# A nanobody against a phage terminase small subunit

The target, the phage terminase small subunit from *Aureliella helgolandensis* (possibly one domain of it): MSNLKAKTEAKLAEPKTLDETNILSGADILTADKLRAVPVVTHEWKAGSQVYVAELTADERDELEQSWGDYKRERDEEDGIGFRAWCAAYCICDASRNRTFIGRQVEAAETIGKKRGKTASRIFNTAARINGLTKADIDELEKN

The starting nanobody: EVQLVESGGGLVQAGGSLRLSCVASGITGDLILMAWYRQPPGNERDWVATIYRDKTYYADSVKGRFTVSRDNAKNTLYLQMNSLEPEDTATYYCWDRLRRIWGQGTLVTVSS

Here is the predicted structure of the unmutated complex.
């Protein structure tokens, strides 16, 4: 066995508490995450149908929030798109986590905002849960 | 009032290139979320490309052939179209989605 293997195994020694000896290595942190696409039934929109909801990277989460801020700044006061529809439009994806409305989020959010609210809420609630959007986060994003 | 004016359309042979421009006037800020759409003769308007700040997005049919870019100093959106095909024949429109403004369109005709 090479010294590199022994060094790697030592770095992964059994953690017991949240202290400095349990800090992840730089190499561990740089390992790419496996992000989910979570199925959500949409039978109220079409019988037997579903969409997927994407688990976002940190950069995608930042883009979601920034694009919402940009939209709010420029929208007419009579425009009815809310953050829930915006978030749903951003996060809807296929089974391989390819976001469905990339580049067309505003049109998608308008359409979703006009659909049956139970289904749109199910999609949003899934997106919020898997992406760690707390009630406080949502309240802040919905503030004018 | 904000206005968008497209230019650069014309007749080109298959395999050729064109660069479309969309000049925005009357804006008070940057072009943040801009898109190109196209309407083939007798058909519905289709999404082509979007630029959001420093990120670009493309319809599958144009990936690798078309490039969207922006020059905020000139308030201008560009669409570089390479390897043009007859199926690219359409009236091309720029769209400022945040301000909800369409341009008037510029016709692109690709002959075989």
């Amino acid at each position: 066995m090479s010294n590199l293997k022994a060094k790697t195994e030592a770095k992964l020694a059994e953690p017991k508490t949240l202290d400095e000896t349990n800090i992840l290595s730089g190499a561990d942190i740089l390992t790419a995450d496996k992000l989910r696409a979570v199925p959500v039934v949409t039978h109220e929109w079409k019988a037997g149908s579903q969409v997927y909801v994407a688990e976002l990277t940190a950069d995608e989460r930042d883009e979601l929030e920034q694009s919402w801020g940009d939209y709010k700044r420029e929208r007419d006061e009579e425009d009815g798109i809310g953050f829930r529809a915006w978030c749903a439009a951003y996060c809807i994806c296929d089974a391989s986590r390819n976001r469905t409305f990339i580049g067309r989020q505003v049109e998608a959010a308008e359409t979703i905002g006009k659909k049956r609210g139970k289904t749109a809420s199910r999609i949003f609630n899934t997106a919020a849960r898997i992406n760690g959007l707390t009630k406080a986060d949502i309240d802040e994003l919905e503030k004018n | 009032e904000v206005q968008l004016v497209e230019s650069g359309g014309g007749l080109v042979q298959a395999g050729g290139s064109l660069r479309l421009s969309c000049v925005a006037s009357g804006i008070t800020g940057d072009l943040i979320l801009m898109a190109w759409y196209r309407q083939p003769p007798g058909n519905e308007r289709d999404w082509v490309a979007t630029i959001y700040r420093d990120k670009t997005y493309y319809a599958d049919s144009v990936k690798g052939r078309f490039t969207v870019s922006r020059d905020n100093a000139k308030n201008t959106l560009y669409l570089q179209m390479n390897s043009l095909e007859p199926e690219d024949t359409a009236t091309y429109y720029c769209w400022d989605r945040l301000r909800r403004i369409w341009g008037q369109g510029t016709l692109v005709t690709v002959s075989s």

All structures and outcomes described here were model predictions, not experimental results. Residues are numbered sequentially along each chain, not by an antibody scheme.

The site on the target was largely acidic. A helix carried Glu63, Ser67, Asp70, Tyr71 and Glu74, followed by Asp79 in a loop. Nearby, a loop bearing Ile102, Gly103 and Arg104 led into a helix with Val106, Glu107 and Glu110. The nanobody met this surface mainly through its CDR2 and CDR3 loops and its framework residues Tyr37 and Trp47. Each round altered the working design, the best binder so far.

## CDR2 and its neighbouring loops

After p.Tyr57Met and p.Arg99Asn in round 1, the predicted affinity for the target was far lower. Binder Tyr57 had hydrogen-bonded to target Glu63 and rested against Ile102 and Gly103, whereas binder Arg99 had only grazed target Glu74. Methionine lacks both ring and hydroxyl, a plausible cause, but the variant could not be placed reliably on the target. Neither change was kept.

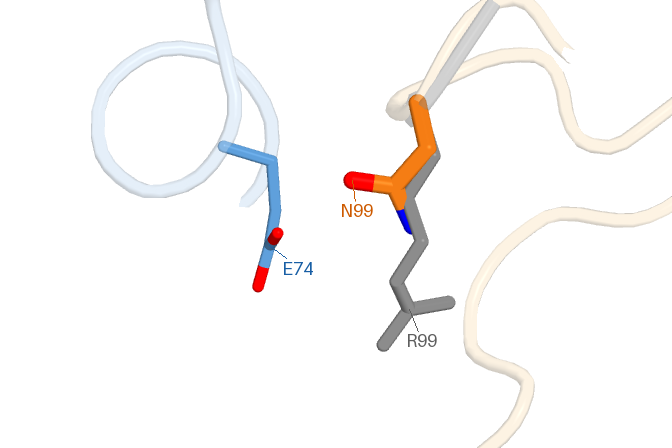
The p.Arg99Asn change near target Glu74, overlaid on the earlier pose, with the old side chain gray, the new one orange and the target's residues blue. In every panel, a dashed line is a polar contact in that particular model; only those that persist from model to model count as bonds in the text.

In round 2, the computed verdict on p.Tyr52Ser with p.Arg100Gly was greatly reduced binding. Binder Tyr52 had lain along the target helix, hydrogen-bonding to Asp70 and the Ser67 backbone, while binder Arg100 had formed a salt bridge with target Asp79. No dependable pose emerged, so the effects of a smaller side chain, a lost charge and a possibly looser CDR3 could not be separated. Both changes were dropped.

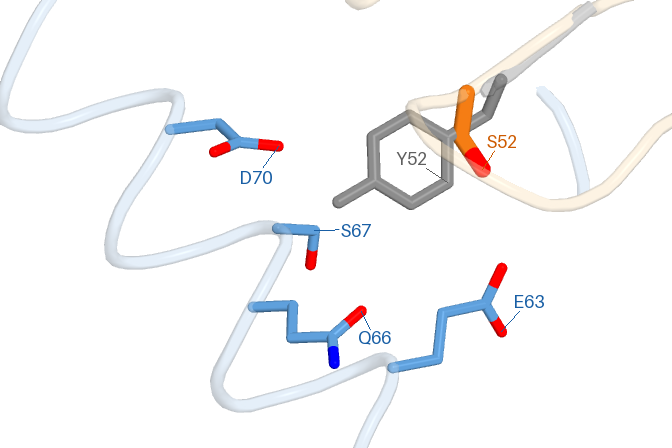
The p.Tyr52Ser change beside target Glu63, Gln66, Ser67 and Asp70.

Benchmarked against the working design, the p.Tyr57Lys and p.Arg100Gln variant of round 3 ranked far lower for predicted binding and was discarded. Its placement was uncertain. Lysine could in principle pair with target Glu63 but offers no flat ring to Ile102 and Gly103, and neutral glutamine cannot sustain a salt bridge to target Asp79.

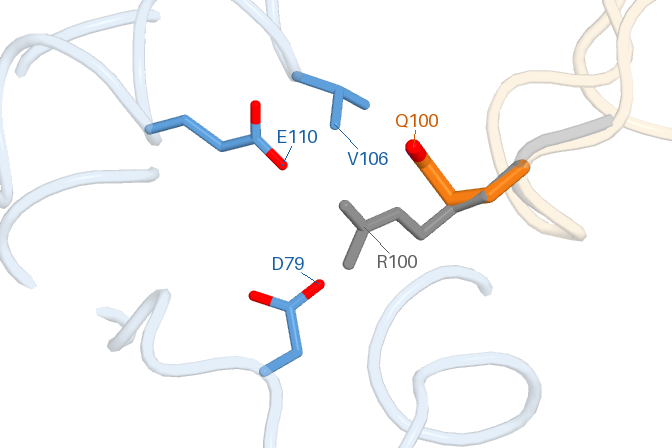
The p.Arg100Gln change, overlaid on the earlier pose, with target Asp79, Val106 and Glu110.

Following p.Thr50Ser and p.Tyr57Thr in round 4, the binder was expected to bind much more weakly, and the pair was set aside. Binder Thr50 had touched target Gly103 and hydrogen-bonded to its backbone. Both replacements retained a hydroxyl on a smaller side chain, suggesting that reach and bulk mattered here, although no trustworthy pose supported that reading.

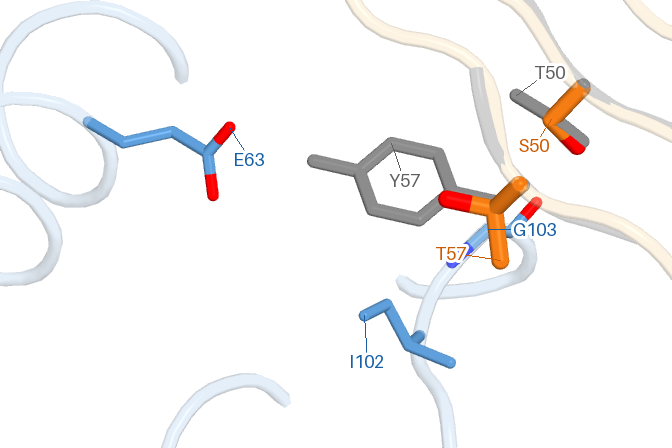
The p.Tyr57Thr and p.Thr50Ser changes, overlaid on the earlier pose, with target Glu63, Ile102 and Gly103.

The modelled outcome of p.Tyr52Arg and p.Trp95Tyr in round 5 was a large loss of binding. Arginine might have seemed suited to target Glu63 and Asp70, and binder Trp95 had scarcely reached target Glu107. Opposite charges repay the cost of shedding water only when well positioned, but the new contacts were unresolved and the cause remained open. The working design stood.

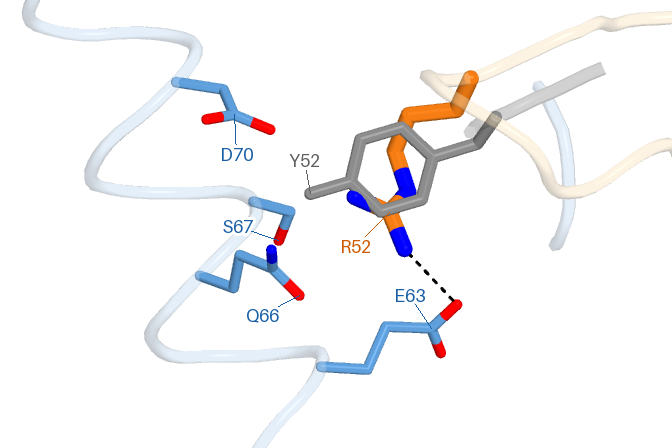
The p.Tyr52Arg change beside target Glu63, Gln66, Ser67 and Asp70.

For predicted binding, p.Lys55Asn with p.Trp95Tyr in round 6 was detrimental, though less severely. Asparagine removed the charge through which binder Lys55 had paired with target Glu63. The smaller ring at binder position 95 may also have contributed. The variant had no well-defined pose and was not retained.

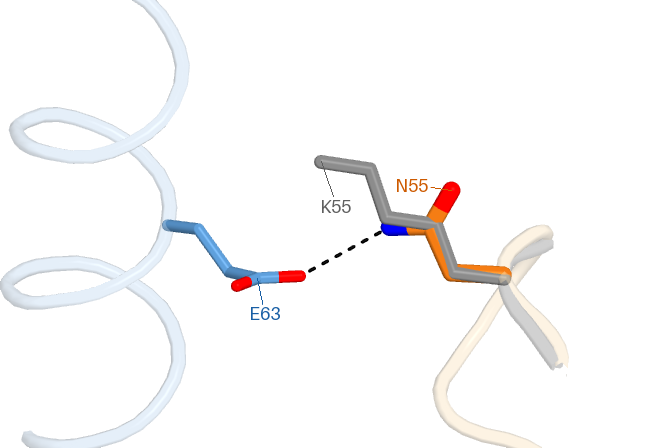
The p.Lys55Asn change beside target Glu63.

After p.Arg53Tyr and p.Arg99His in round 7, the computed affinity was much lower. Binder Arg53 had leaned on target Gln66 and formed a salt bridge with Asp70, despite the like charge of target Arg73 nearby. Both changes reduced positive charge facing an acidic surface, a possible explanation that the uncertain pose could not confirm. Neither went forward.

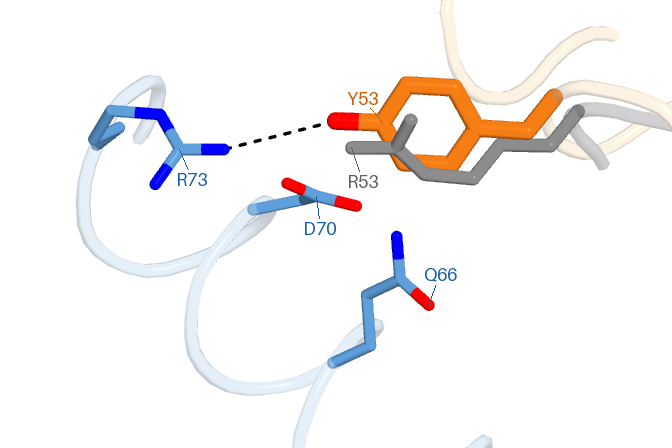
The p.Arg53Tyr change among target Gln66, Asp70 and Arg73.

## CDR1 and its partners across the site

In round 8, the predicted verdict on p.Leu33Lys with p.Tyr57Arg was sharply reduced binding, which left the starting design in place. Binder Leu33, in CDR1, had only brushed target Val106, and lysine may have brought charge into nonpolar surroundings. No reliable pose was obtained. Methionine, lysine, threonine and arginine at binder position 57 had now all accompanied large losses, implicating the tyrosine without isolating it.

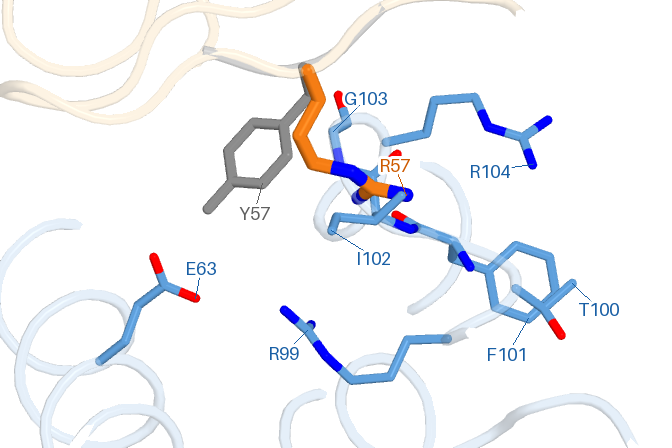
The p.Tyr57Arg change, overlaid on the earlier pose, with target Glu63 and the target segment from Arg99 to Arg104.

Compared with the working design, the p.Leu33Phe and p.Arg100Lys variant of round 9 ranked higher for predicted binding. Where leucine had made little contact, binder Phe33 settled against target Ser67 and Trp86. Binder Lys100 preserved the salt bridge to target Asp79 and also reached Glu110. Fuller packing, a better-placed charge or both could have accounted for the gain, and both changes entered the working design.

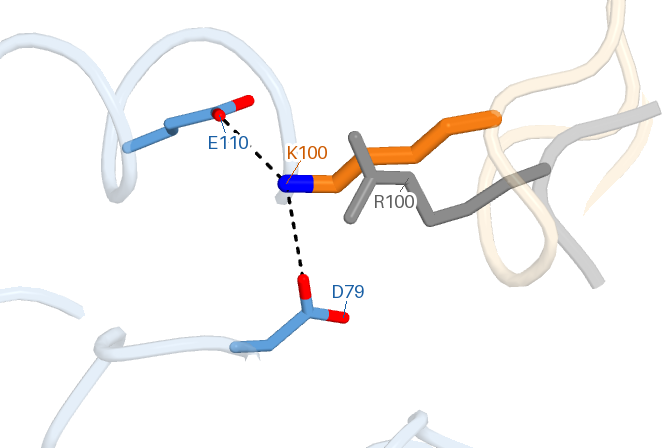
The p.Arg100Lys change with target Asp79 and Glu110.

Following p.Gly29Ser and p.Arg97Pro in round 10, the binder was predicted to bind far more strongly. Binder Ser29 hydrogen-bonded to target Glu74, where glycine had made no lasting contact. In CDR3, Arg97 had engaged target Gly103, Arg104 and Val106 and formed a salt bridge with Glu107, whereas Pro97 touched only Val106.

Contacts grew elsewhere, however: binder Phe33, Trp95 and Leu98 gained packing against target Tyr71, Glu107 and Arg75, respectively. Replacing a long arginine may have let its neighbours seat more closely, although serine's share was unknown. Both changes were carried forward.

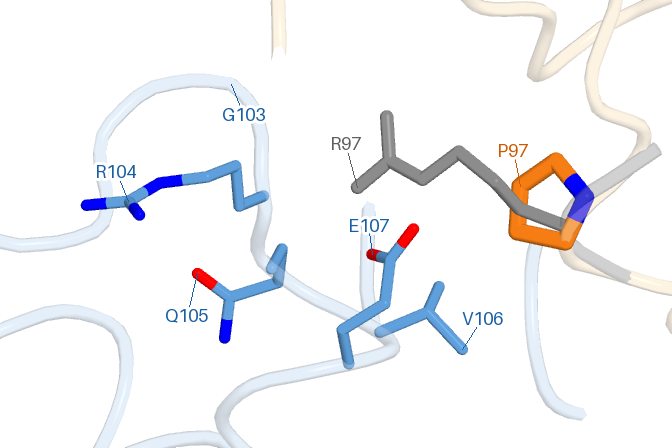
The p.Arg97Pro change beside the target segment from Gly103 to Glu107.

## The surface around target Tyr71 and Val106

The computed outcome of p.Phe33Trp and p.Leu98Lys in round 11 was no real change in binding. Binder Trp33 still met target Ser67 and Trp86 but exchanged Asp70 and Tyr71 for Gln105 and Val106. Binder Lys98 stayed against target Tyr71, left Arg75 and formed a salt bridge with Glu74, as did binder Arg99. Binder Trp95 meanwhile lost its hold on target Glu107. Gains and losses apparently cancelled, and the variant was not adopted.

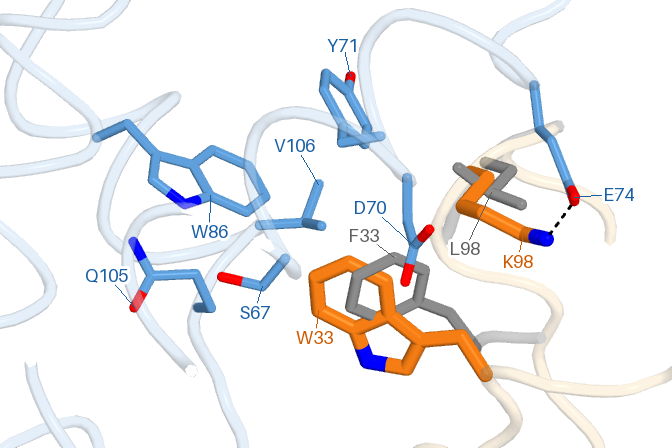
The p.Phe33Trp and p.Leu98Lys changes with target residues including Tyr71, Glu74, Trp86 and Val106.

For modelled binding, p.Arg53Ala with p.Pro97Val in round 12 was detrimental. Binder Ala53 made no persistent contact, forfeiting the salt bridge to target Asp70. Binder Val97 touched target Val106 as proline had, but binder Phe33 lost its packing against target Tyr71 and Trp86. Either the missing charge or the displaced ring could have been responsible, and the pair was rejected.

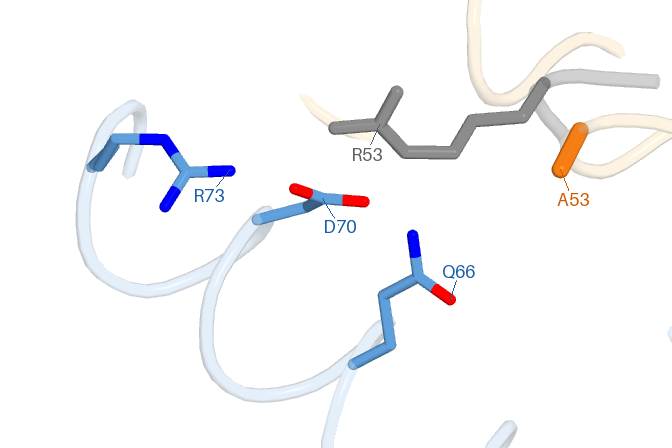
The p.Arg53Ala change among target Gln66, Asp70 and Arg73.

After p.Trp95His and p.Pro97Asn in round 13, the expected affinity was about the same. Binder His95 gave up tryptophan's hydrogen bond and packing with target Glu107, while binder Asn97 maintained contact with target Val106. Among other shifts, binder Trp47 gained a hydrogen bond to the target Gly103 backbone, perhaps in compensation. Neither tryptophan nor proline therefore seemed indispensable, though the working design kept both.

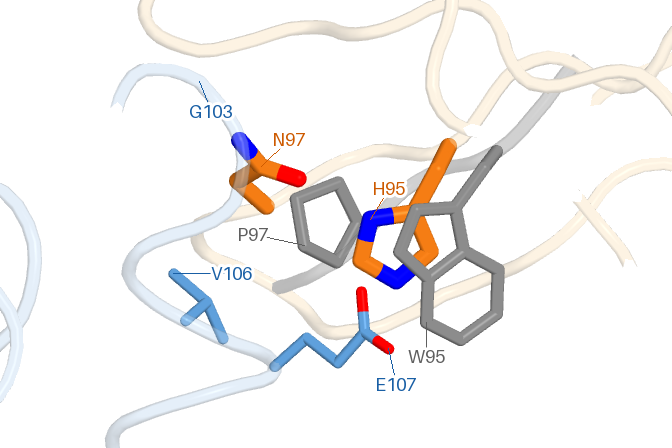
The p.Pro97Asn and p.Trp95His changes with target Gly103, Val106 and Glu107.

## Along the target helix from Glu63 to Glu74

In round 14, the predicted verdict on p.Tyr52Gly with p.Arg99Lys was improved binding. The altered residues' own contacts did not explain it. Binder Gly52 abandoned tyrosine's hydrogen bonds and packing with target Ser67 and Asp70, and binder Lys99 merely skimmed target Glu74, where arginine had by then paired with Asp76. Binder Ser29 also lost its bond to target Glu74.

Yet binder Arg53 gained packing against target Gln66 and Asp70, and binder Phe33 reached target Val106. Removing the ring may have made room for these neighbours in this background. The earlier losses with serine and arginine at position 52 had involved other partner changes and preceded Phe33. Both changes were kept.

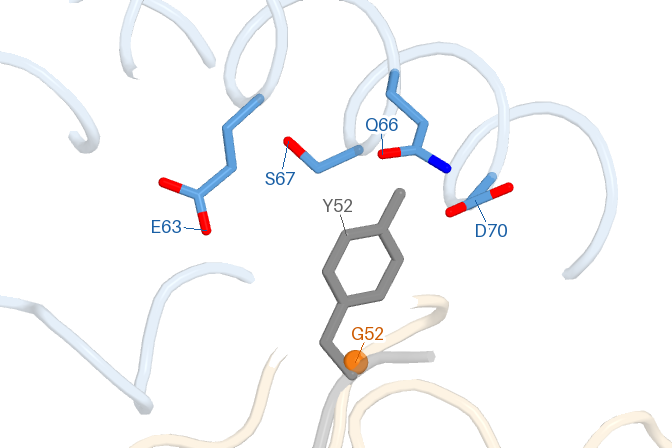
The p.Tyr52Gly change beside target Glu63, Gln66, Ser67 and Asp70.

Set against the working design, the p.Phe33Asn and p.Leu98Pro variant of round 15 ranked far lower for computed binding. Binder Phe33 had spanned target Ser67, Asp70, Tyr71, Trp86 and Val106, whereas the small, polar asparagine hardly reached Asp70 and Tyr71. Binder Pro98 retained leucine's partners except target Val106. The missing aromatic ring was thus the likelier cause, although proline may also have strained CDR3. Both changes were discarded.

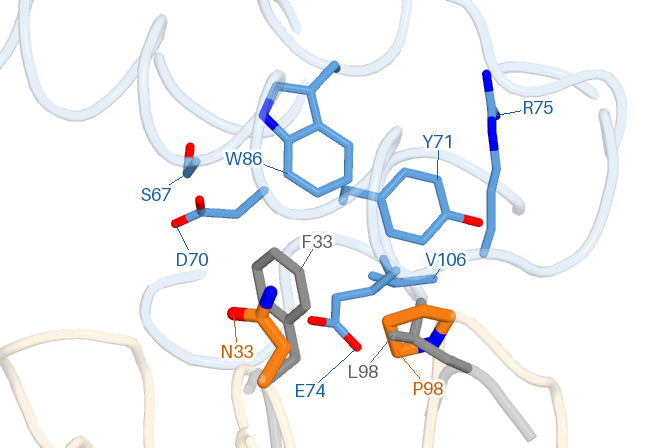
The p.Leu98Pro and p.Phe33Asn changes with target residues including Tyr71, Glu74, Arg75, Trp86 and Val106.

## The whole interface

The best design came from round 14: EVQLVESGGGLVQAGGSLRLSCVASGITSDLIFMAWYRQPPGNERDWVATIGRDKTYYADSVKGRFTVSRDNAKNTLYLQMNSLEPEDTATYYCWDPLKKIWGQGTLVTVSS

It carried p.Gly29Ser, p.Leu33Phe, p.Tyr52Gly, p.Arg97Pro, p.Arg99Lys and p.Arg100Lys. Its predicted binding far exceeded that of the starting nanobody, and its interface was modelled with confidence.

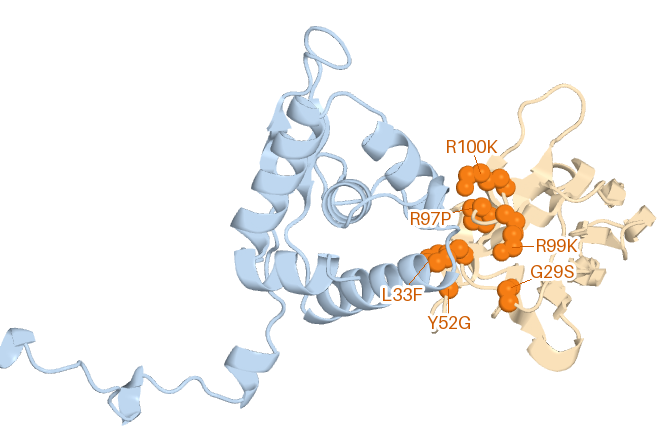
The final complex, with the target pale blue, the binder pale orange and the side chains that differ from the start as orange spheres.

The predictions favored an aromatic residue at binder position 33, against target Ser67, Trp86 and Val106, with binder Leu98 covering target Tyr71 and Glu74. They also appeared to favor keeping binder Tyr57, which linked target Glu63 to the Gly103 loop, alongside binder Trp47 and Thr50. Around this packing, the preferred design had positive side chains at binder position 53, facing target Asp70, and position 100, facing target Asp79 and Glu110. Binder Lys55 stayed beside target Glu63, and binder Tyr37 hydrogen-bonded to target Glu107.

A compact residue at binder position 97 and glycine at 52 suited the later designs despite making fewer contacts of their own. The predictions argued against replacing binder Tyr57, putting lysine or asparagine at 33, or removing the positive charge at 53, 55 or 100, while extra charge at 98 brought no evident benefit. Because every change was tested with a partner, each of these preferences remained an inference.